Q: Which surface of the target, a DUF4174 domain-containing protein from Paracoccus, does this 89-residue minibinder cover?

Target: MLTRLTAMICAAFPALAHADRAGAPIPTDAQPIQRDTLDLLRWQARPVVVLGQGAATAAQLTALQGRMDDLAERDVVLLTDGPGAKALRDTLGDGFAVLLIGKDGGVKLQRQTPVDPDEIIGLIDTMPMRQREARED

Starting binder: SENLTPGERKELSKENDKFAKELLKKLDYYAKKYQADPKKMSSRESVRAMAALNLLEVLIKKDPEMKKYKKDYEKYKEIFKPMEIEFIL

This is the structural model for those sequences.
């Protein structure tokens, strides 16, 4: 079981297997959060996690996917509810939630109501690490 | 999920070891660069160093054979600690 997760890392995220490549392509389709997803993405991406089921969740994902070019430029990866949400649920409860997690693994935004994608993009653009990325690229 | 034979498990750990050695090469390169002149480290290089350190940690957590790299991990974690603090603050 344990060593299979490492092999799954290389298969699911080929860019992580090549530690010399910054800005590697990140899947644009939302992916269910797995137990190790956040650990694997730390320093690689800015996860946006949408938890919950039903119309609010679908609407939030649709709005985010409509801005995916801007979000992907900022290394955002969209994650949906899945087995890896247990730790988040322990503090958030079972309802709708949206989170932005920074590259350092810290929670930067946490809401239990829908968020305009412009608010997420704007928040990322205030982060010193993002501002340095933009100047150096 | 698949149950792995002893031979399959050995082959997966061999692949993990190859990957760990690649990560250690990158960490050594960035550590030497950072220690020589922190101002020469770009944001991209700093993020790559932190990503390599994080992936080594994941390997150590998930594969018992990779625990042999724990001391190397702790060494680089300490070297990069001031760099991480600068990017958070």
């Amino acid at each position: 079981m344990l060593t299979r997760l490492t092999a799954m890392i290389c298969a699911a995220f080929p860019a992580l297997a090549h530690a010399d490549r910054a800005g590697a392509p990140i899947p644009t389709d939302a992916q269910p959060i797995q137990r190790d997803t956040l650990d694997l993405l730390r320093w690689q991406a800015r996860p946006v996690v949408v938890l919950g089921q039903g119309a609010a969740t679908a609407a939030q994902l649709t709005a985010l996917q409509g801005r995916m070019d801007d979000l992907a430029e900022r290394d955002v990866v969209l994650l949906t509810d899945g087995p890896g949400a247990k730790a988040l649920r322990d503090t958030l409860g079972d309802g709708f939630a949206v989170l932005l997690i920074g590259k350092d693994g810290g929670v930067k935004l946490q809401r239990q109501t829908p968020v305009d994608p412009d608010e997420i993009i704007g928040l990322i653009d205030t982060m010193p690490m993002r501002q340095r990325e933009a100047r150096e690229d | 999920s698949e149950n792995l034979t002893p031979g399959e498990r050995k082959e997966l750990s061999k692949e993990n070891d190859k990957f760990a050695k690649e990560l250690l090469k990158k960490l050594d390169y960035y550590a030497k660069k950072y220690q020589a002149d922190p101002k020469k480290m770009s944001s991209r290089e700093s993020v790559r160093a932190m990503a390599a350190l994080n992936l080594l940690e994941v390997l150590i957590k998930k594969d018992p054979e990779m625990k042999k790299y724990k001391k190397d991990y702790e060494k680089y974690k300490e070297i990069f600690k001031p760099m991480e603090i600068e990017f958070i603050l």

A: It covers target W43 and nearby D36, D39 and R42, the target's N-terminal helix, and a patch from M129 to D137. The binder's second helix supplies most of the contacts. All structures and outcomes here are computed predictions, with no laboratory measurement behind them.

Q: Does the binder substitution M50E cost us any binding?

A: Yes, predicted binding drops sharply. M50, in helix 2, rests against target W43, and with glutamate no reliable pose emerges. A charge probably cannot replace that hydrophobic contact.

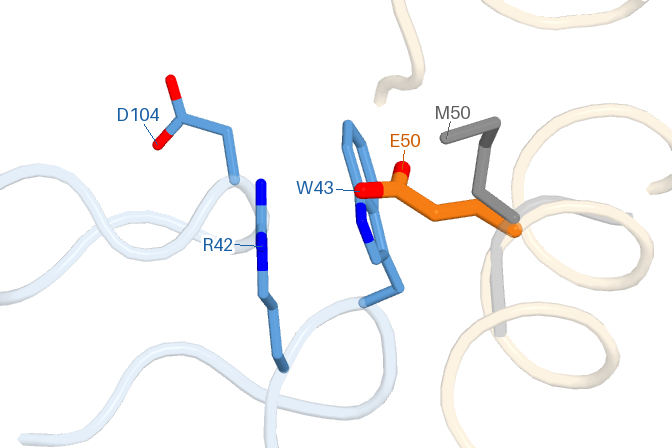
M50E is overlaid on the earlier pose, with the old side chain gray, the new one orange, and target R42, W43 and D104 blue. Only one of the repeated predictions is pictured each time, with dashes for its possible hydrogen bonds; only those that persist from model to model count as bonds in the text.

Q: Does the R44L variant hold the target more tightly?

A: Seemingly not; its modelled grip loosens. R44, in helix 2, makes a salt bridge to target D137 and a backbone hydrogen bond to target E136. Leucine only grazes E136, suggesting that this acidic patch prefers a positive partner.

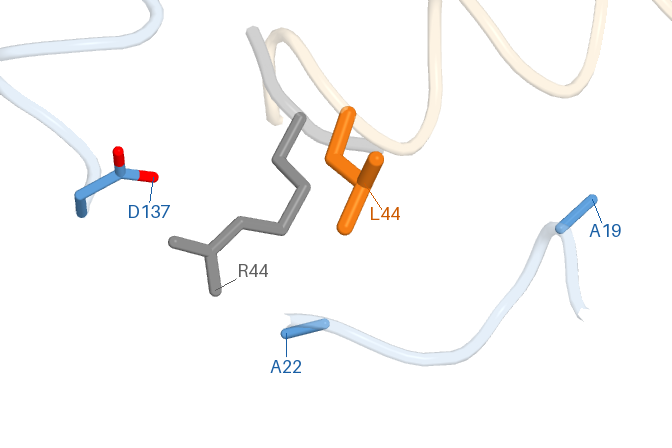
R44L is shown with target A19, A22 and D137.

Q: What happens to affinity with R9K?

A: Predicted affinity holds steady. Neither side chain at this helix 1 position keeps a target contact, and new packing elsewhere, on target I9 and Q44, brings no evident benefit.

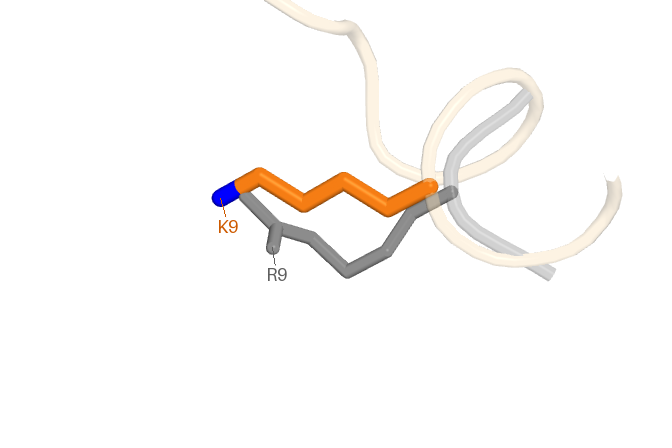
R9K is shown with the old binder overlaid on the new pose and no target residue nearby.

Q: Is E2S worth pursuing?

A: Not for binding, which is predicted to be unchanged. Neither residue engages the target steadily from the binder's opening loop.

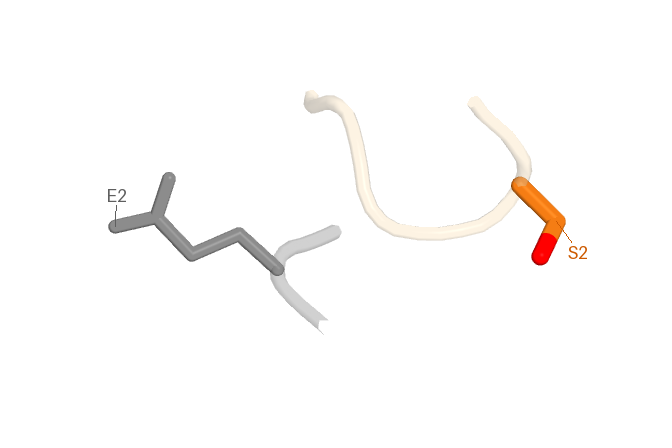
E2S is shown with the old binder overlaid on the new pose and no target residue in range.

Q: Does E22K strengthen the binder's hold?

A: No, computed binding stays roughly where it was. This helix 1 position has no lasting target contact with either charge, which may explain the tolerance.

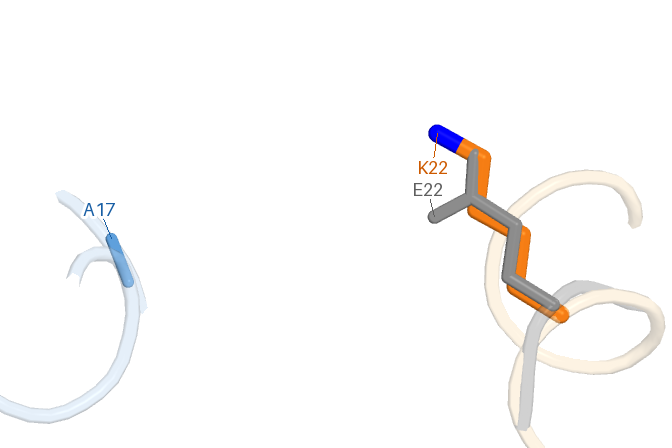
E22K is shown with target A17.

Q: Does K62S cost any binding?

A: No, predicted binding holds. K62, in helix 2, lies against target L2 and pairs with target D36, whereas serine only brushes target L2 and T3. The salt bridge may be dispensable, or a new one between binder K26 and target D20 may compensate.

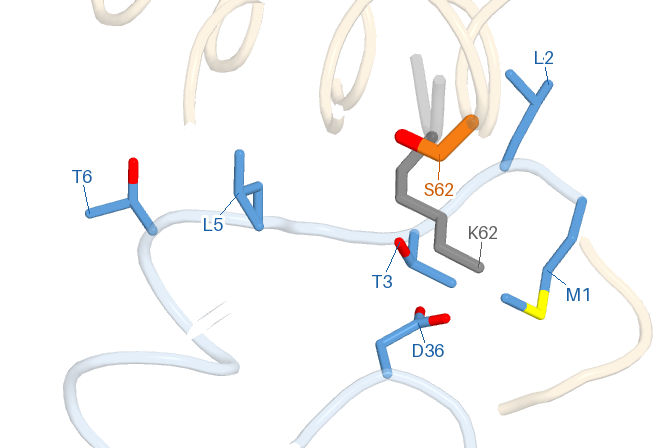
K62S is shown with target L2, T3 and D36.

Q: Does the K26T variant grip more tightly?

A: Seemingly yes; predicted binding improves, and it replaces the starting design as the running best. In helix 1, lysine skims target A19, and threonine skims target L16 and A17. The binder repositions, bringing its N54 against target R42 and its L55 against target F13, while its S43 loses a hydrogen bond to target E136. The benefit may therefore be indirect.

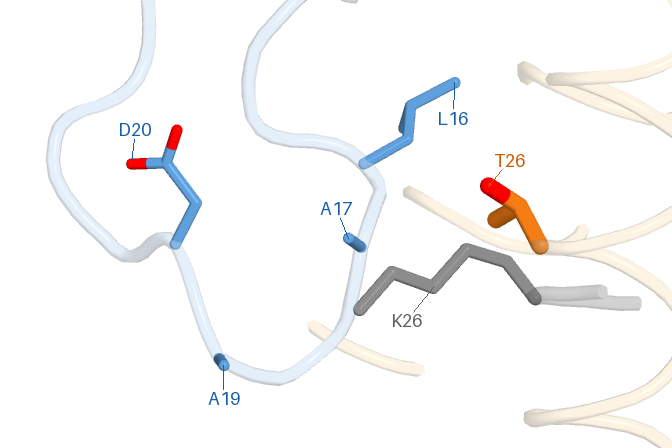
K26T is shown with target L16, A17, A19 and D20.

Q: What happens to affinity when N54S is added?

A: Predicted affinity falls steeply. N54, in helix 2, hydrogen-bonds to the backbone of target D39 and leans on target R42. Serine hardly reaches either, so it is probably too short for that bond.

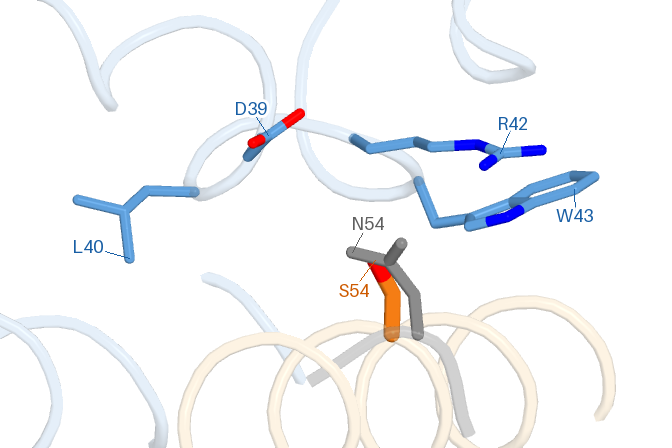
N54S is shown with target D39, L40, R42 and W43.

Q: Is the variant with R9W, Y29L and I88Y worth pursuing?

A: Not for binding, which is modelled as similar to the running best. In helix 1, W9 gains packing on target L2, while position 29 still lacks a steady contact. In helix 3, Y88 turns a glancing touch on target D104 into packing and a hydrogen bond. Binder F87 loses target R132, however, so gains and losses may cancel.

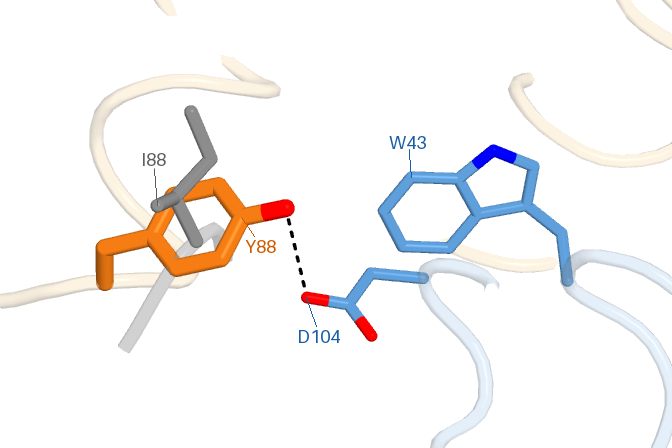
I88Y is shown with target W43 and D104.

Q: Does A52K strengthen the hold?

A: No, predicted binding stays about level. This helix 2 position trades faint contacts with target F13 and L16 for one with target A19. As the pose moves, binder K61 pairs with target D39, but binder L55 leaves target F13.

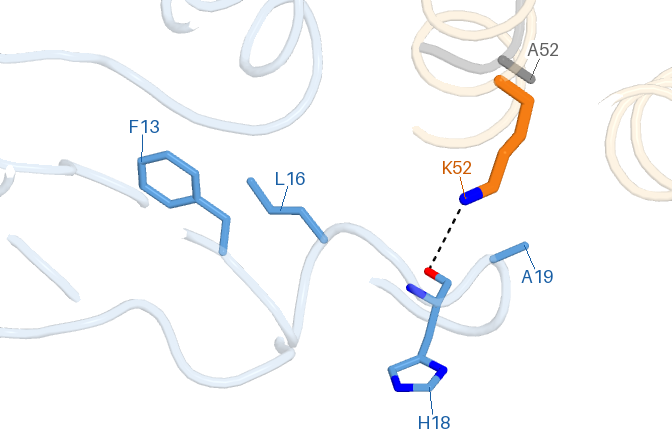
A52K is shown with target F13, L16, H18 and A19.

Q: Do R44K, A51K and K62E together cost anything?

A: Yes, much of the predicted binding is lost. All lie in helix 2. Positions 44 and 62 lose their salt bridges to target D137 and D36, respectively, and position 51 keeps target W43 and Q44 but loses F13. Poorer charge pairing is a plausible cause, though no single substitution can be blamed.

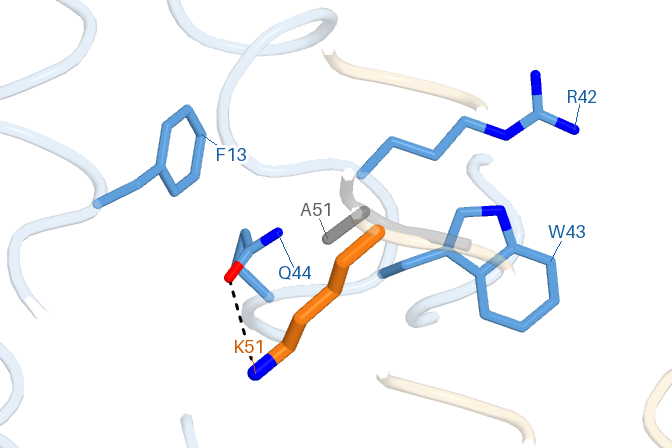
A51K is shown with target F13, R42, W43 and Q44.

Q: Does the variant with E45Y, M50V and K62R hold on more tightly?

A: Seemingly not; its modelled grip loosens greatly, leaving no dependable pose. Before these helix 2 changes, E45 has no steady partner, M50 meets target W43, and K62 pairs with target D36. Given M50E, losing the long methionine is the likeliest cause, but this variant does not isolate it.

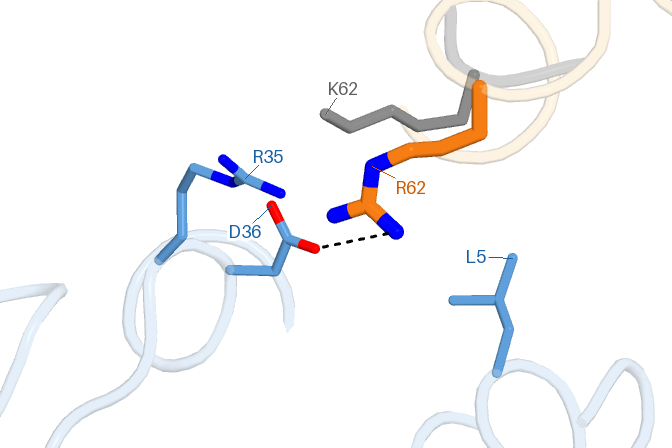
K62R is shown with target L5, R35 and D36.

Q: What does N54K do to affinity?

A: Predicted affinity plunges, and the binder cannot be placed with confidence. With both a shorter and a longer replacement faring badly, asparagine's fit to the backbone of target D39 appears specific.

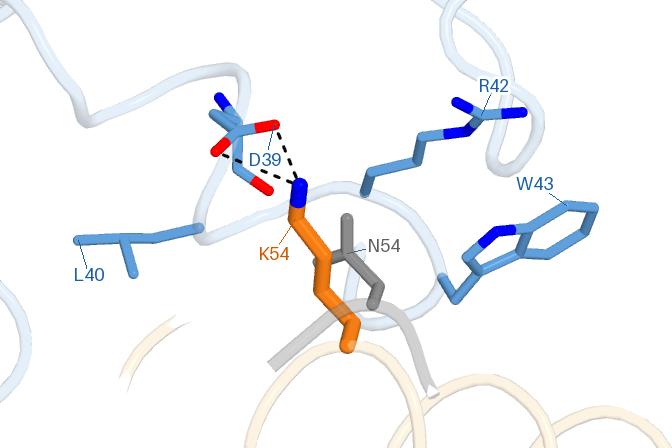
N54K is shown with target D39, L40, R42 and W43.

Q: Is F19I worth pursuing?

A: Not for binding; the prediction is about the same. F19, in helix 1, sits against target I9 and F13, while isoleucine merely brushes target T6, I9 and C10. That aromatic packing apparently contributes little.

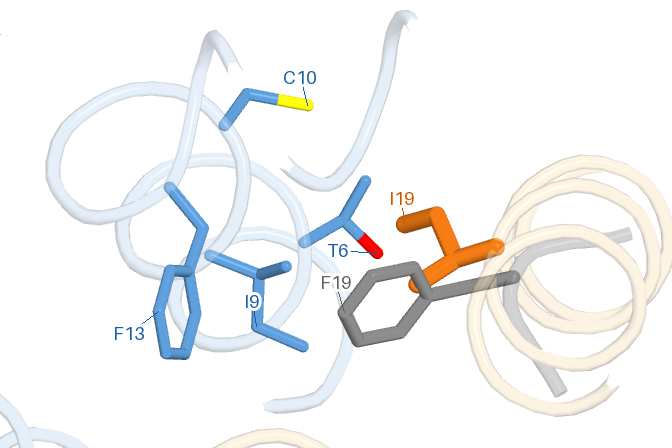
F19I is shown with target T6, I9, C10 and F13.

Q: Does L89V strengthen binding?

A: No, computed binding scarcely moves. Both side chains meet target P128 from the binder's tail, so the smaller hydrophobic group seems sufficient.

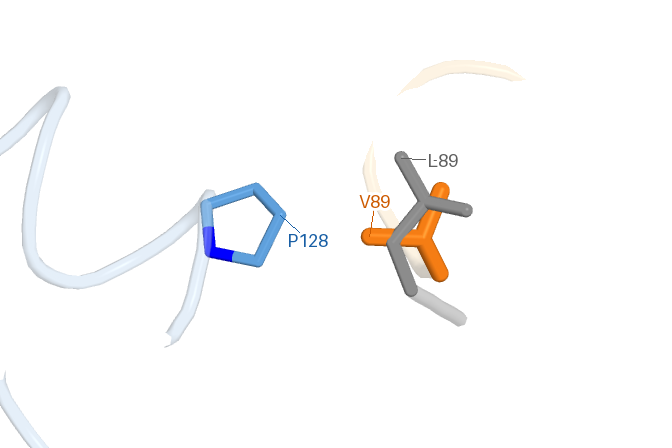
L89V is shown with target P128.

Q: Does S43H cost us anything?

A: No, it gains predicted binding and joins K26T in the running best. This helix 2 position keeps its backbone hydrogen bond to target E136, while histidine adds packing against target M129, R132 and E133 and a hydrogen bond to R132. Its larger, polar ring probably fills space that serine leaves empty.

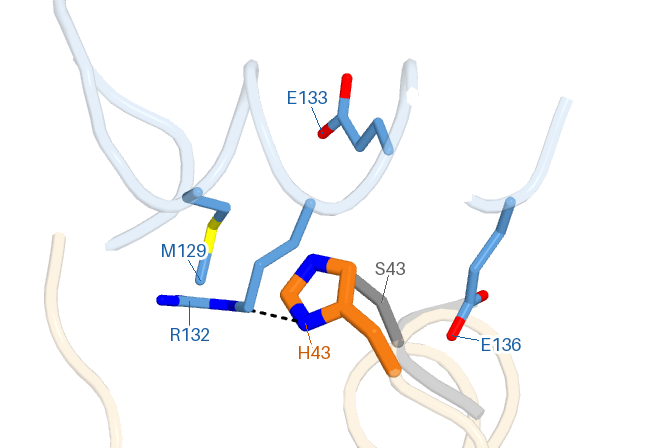
S43H is shown with target M129, R132, E133 and E136.

Q: Does adding K62R, F87L and I88L tighten the grip?

A: Seemingly yes; modelled binding improves, and all three enter the running best. R62 keeps the salt bridge to target D36 and lies against target R35 despite their like charges. In helix 3, L87 retains target W43, gives up target M129 and gains a backbone hydrogen bond to target R132. Position 88 moves from target P128 and R132 to D104. Binder E84 also engages target R42 and W43. The credit cannot be divided among the substitutions.

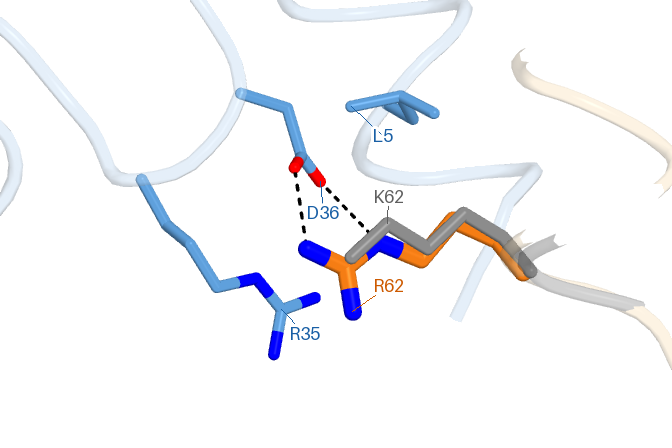
K62R is shown with target L5, R35 and D36.

Q: What happens to affinity with F19Y, A51R and R62K?

A: Predicted affinity holds steady, though the pose changes. Binder F19 has no steady contact in the running best, whereas Y19 reaches target T6 and F13. Binder R51 keeps target Q44 but loses W43, and binder K62 keeps target D36 while leaving R35. These effects may be small or may offset each other.

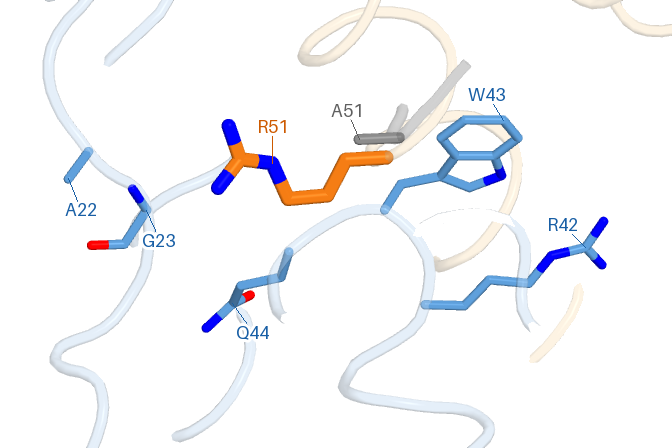
A51R is shown with target R42, W43 and Q44.

Q: Which variant ranks best overall?

A: The one carrying K26T, S43H, K62R, F87L and I88L, which has a confidently modelled interface and is predicted to bind far better than the start.

Its sequence: SENLTPGERKELSKENDKFAKELLKTLDYYAKKYQADPKKMSHRESVRAMAALNLLEVLIKRDPEMKKYKKDYEKYKEIFKPMEIELLL

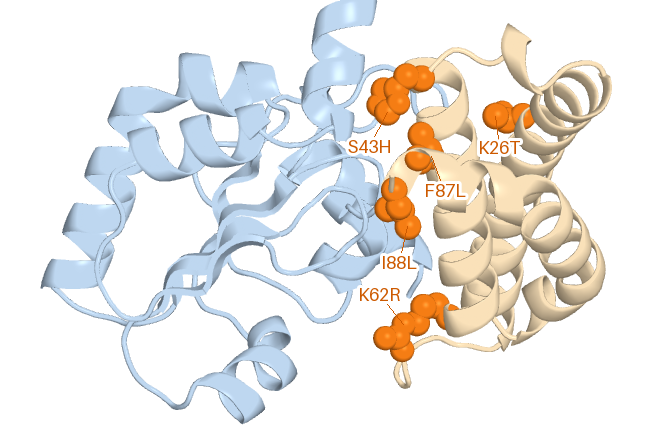
The whole complex shows the target in pale blue, the binder in pale orange, and side chains differing from the start as orange spheres.

Q: What does this target want from a binder?

A: The predictions favor an interface built on binder helix 2: methionine at 50 against target W43, asparagine at 54 bonding to the backbone of target D39, arginine at 44 pairing with target D137, and histidine at 43 against target M129, R132 and E133. They also favor threonine at binder position 26, perhaps for its effect on the pose, and, as a group, arginine at 62 with leucines at 87 and 88.

They argue against an acid at binder position 50, serine or lysine at 54, and leucine at 44, and against combining R44K, A51K and K62E, or E45Y, M50V and K62R. The substitutions tried alone at binder positions 2, 9, 19, 22, 52 and 89 make little predicted difference, and extra contacts do not by themselves ensure a better design.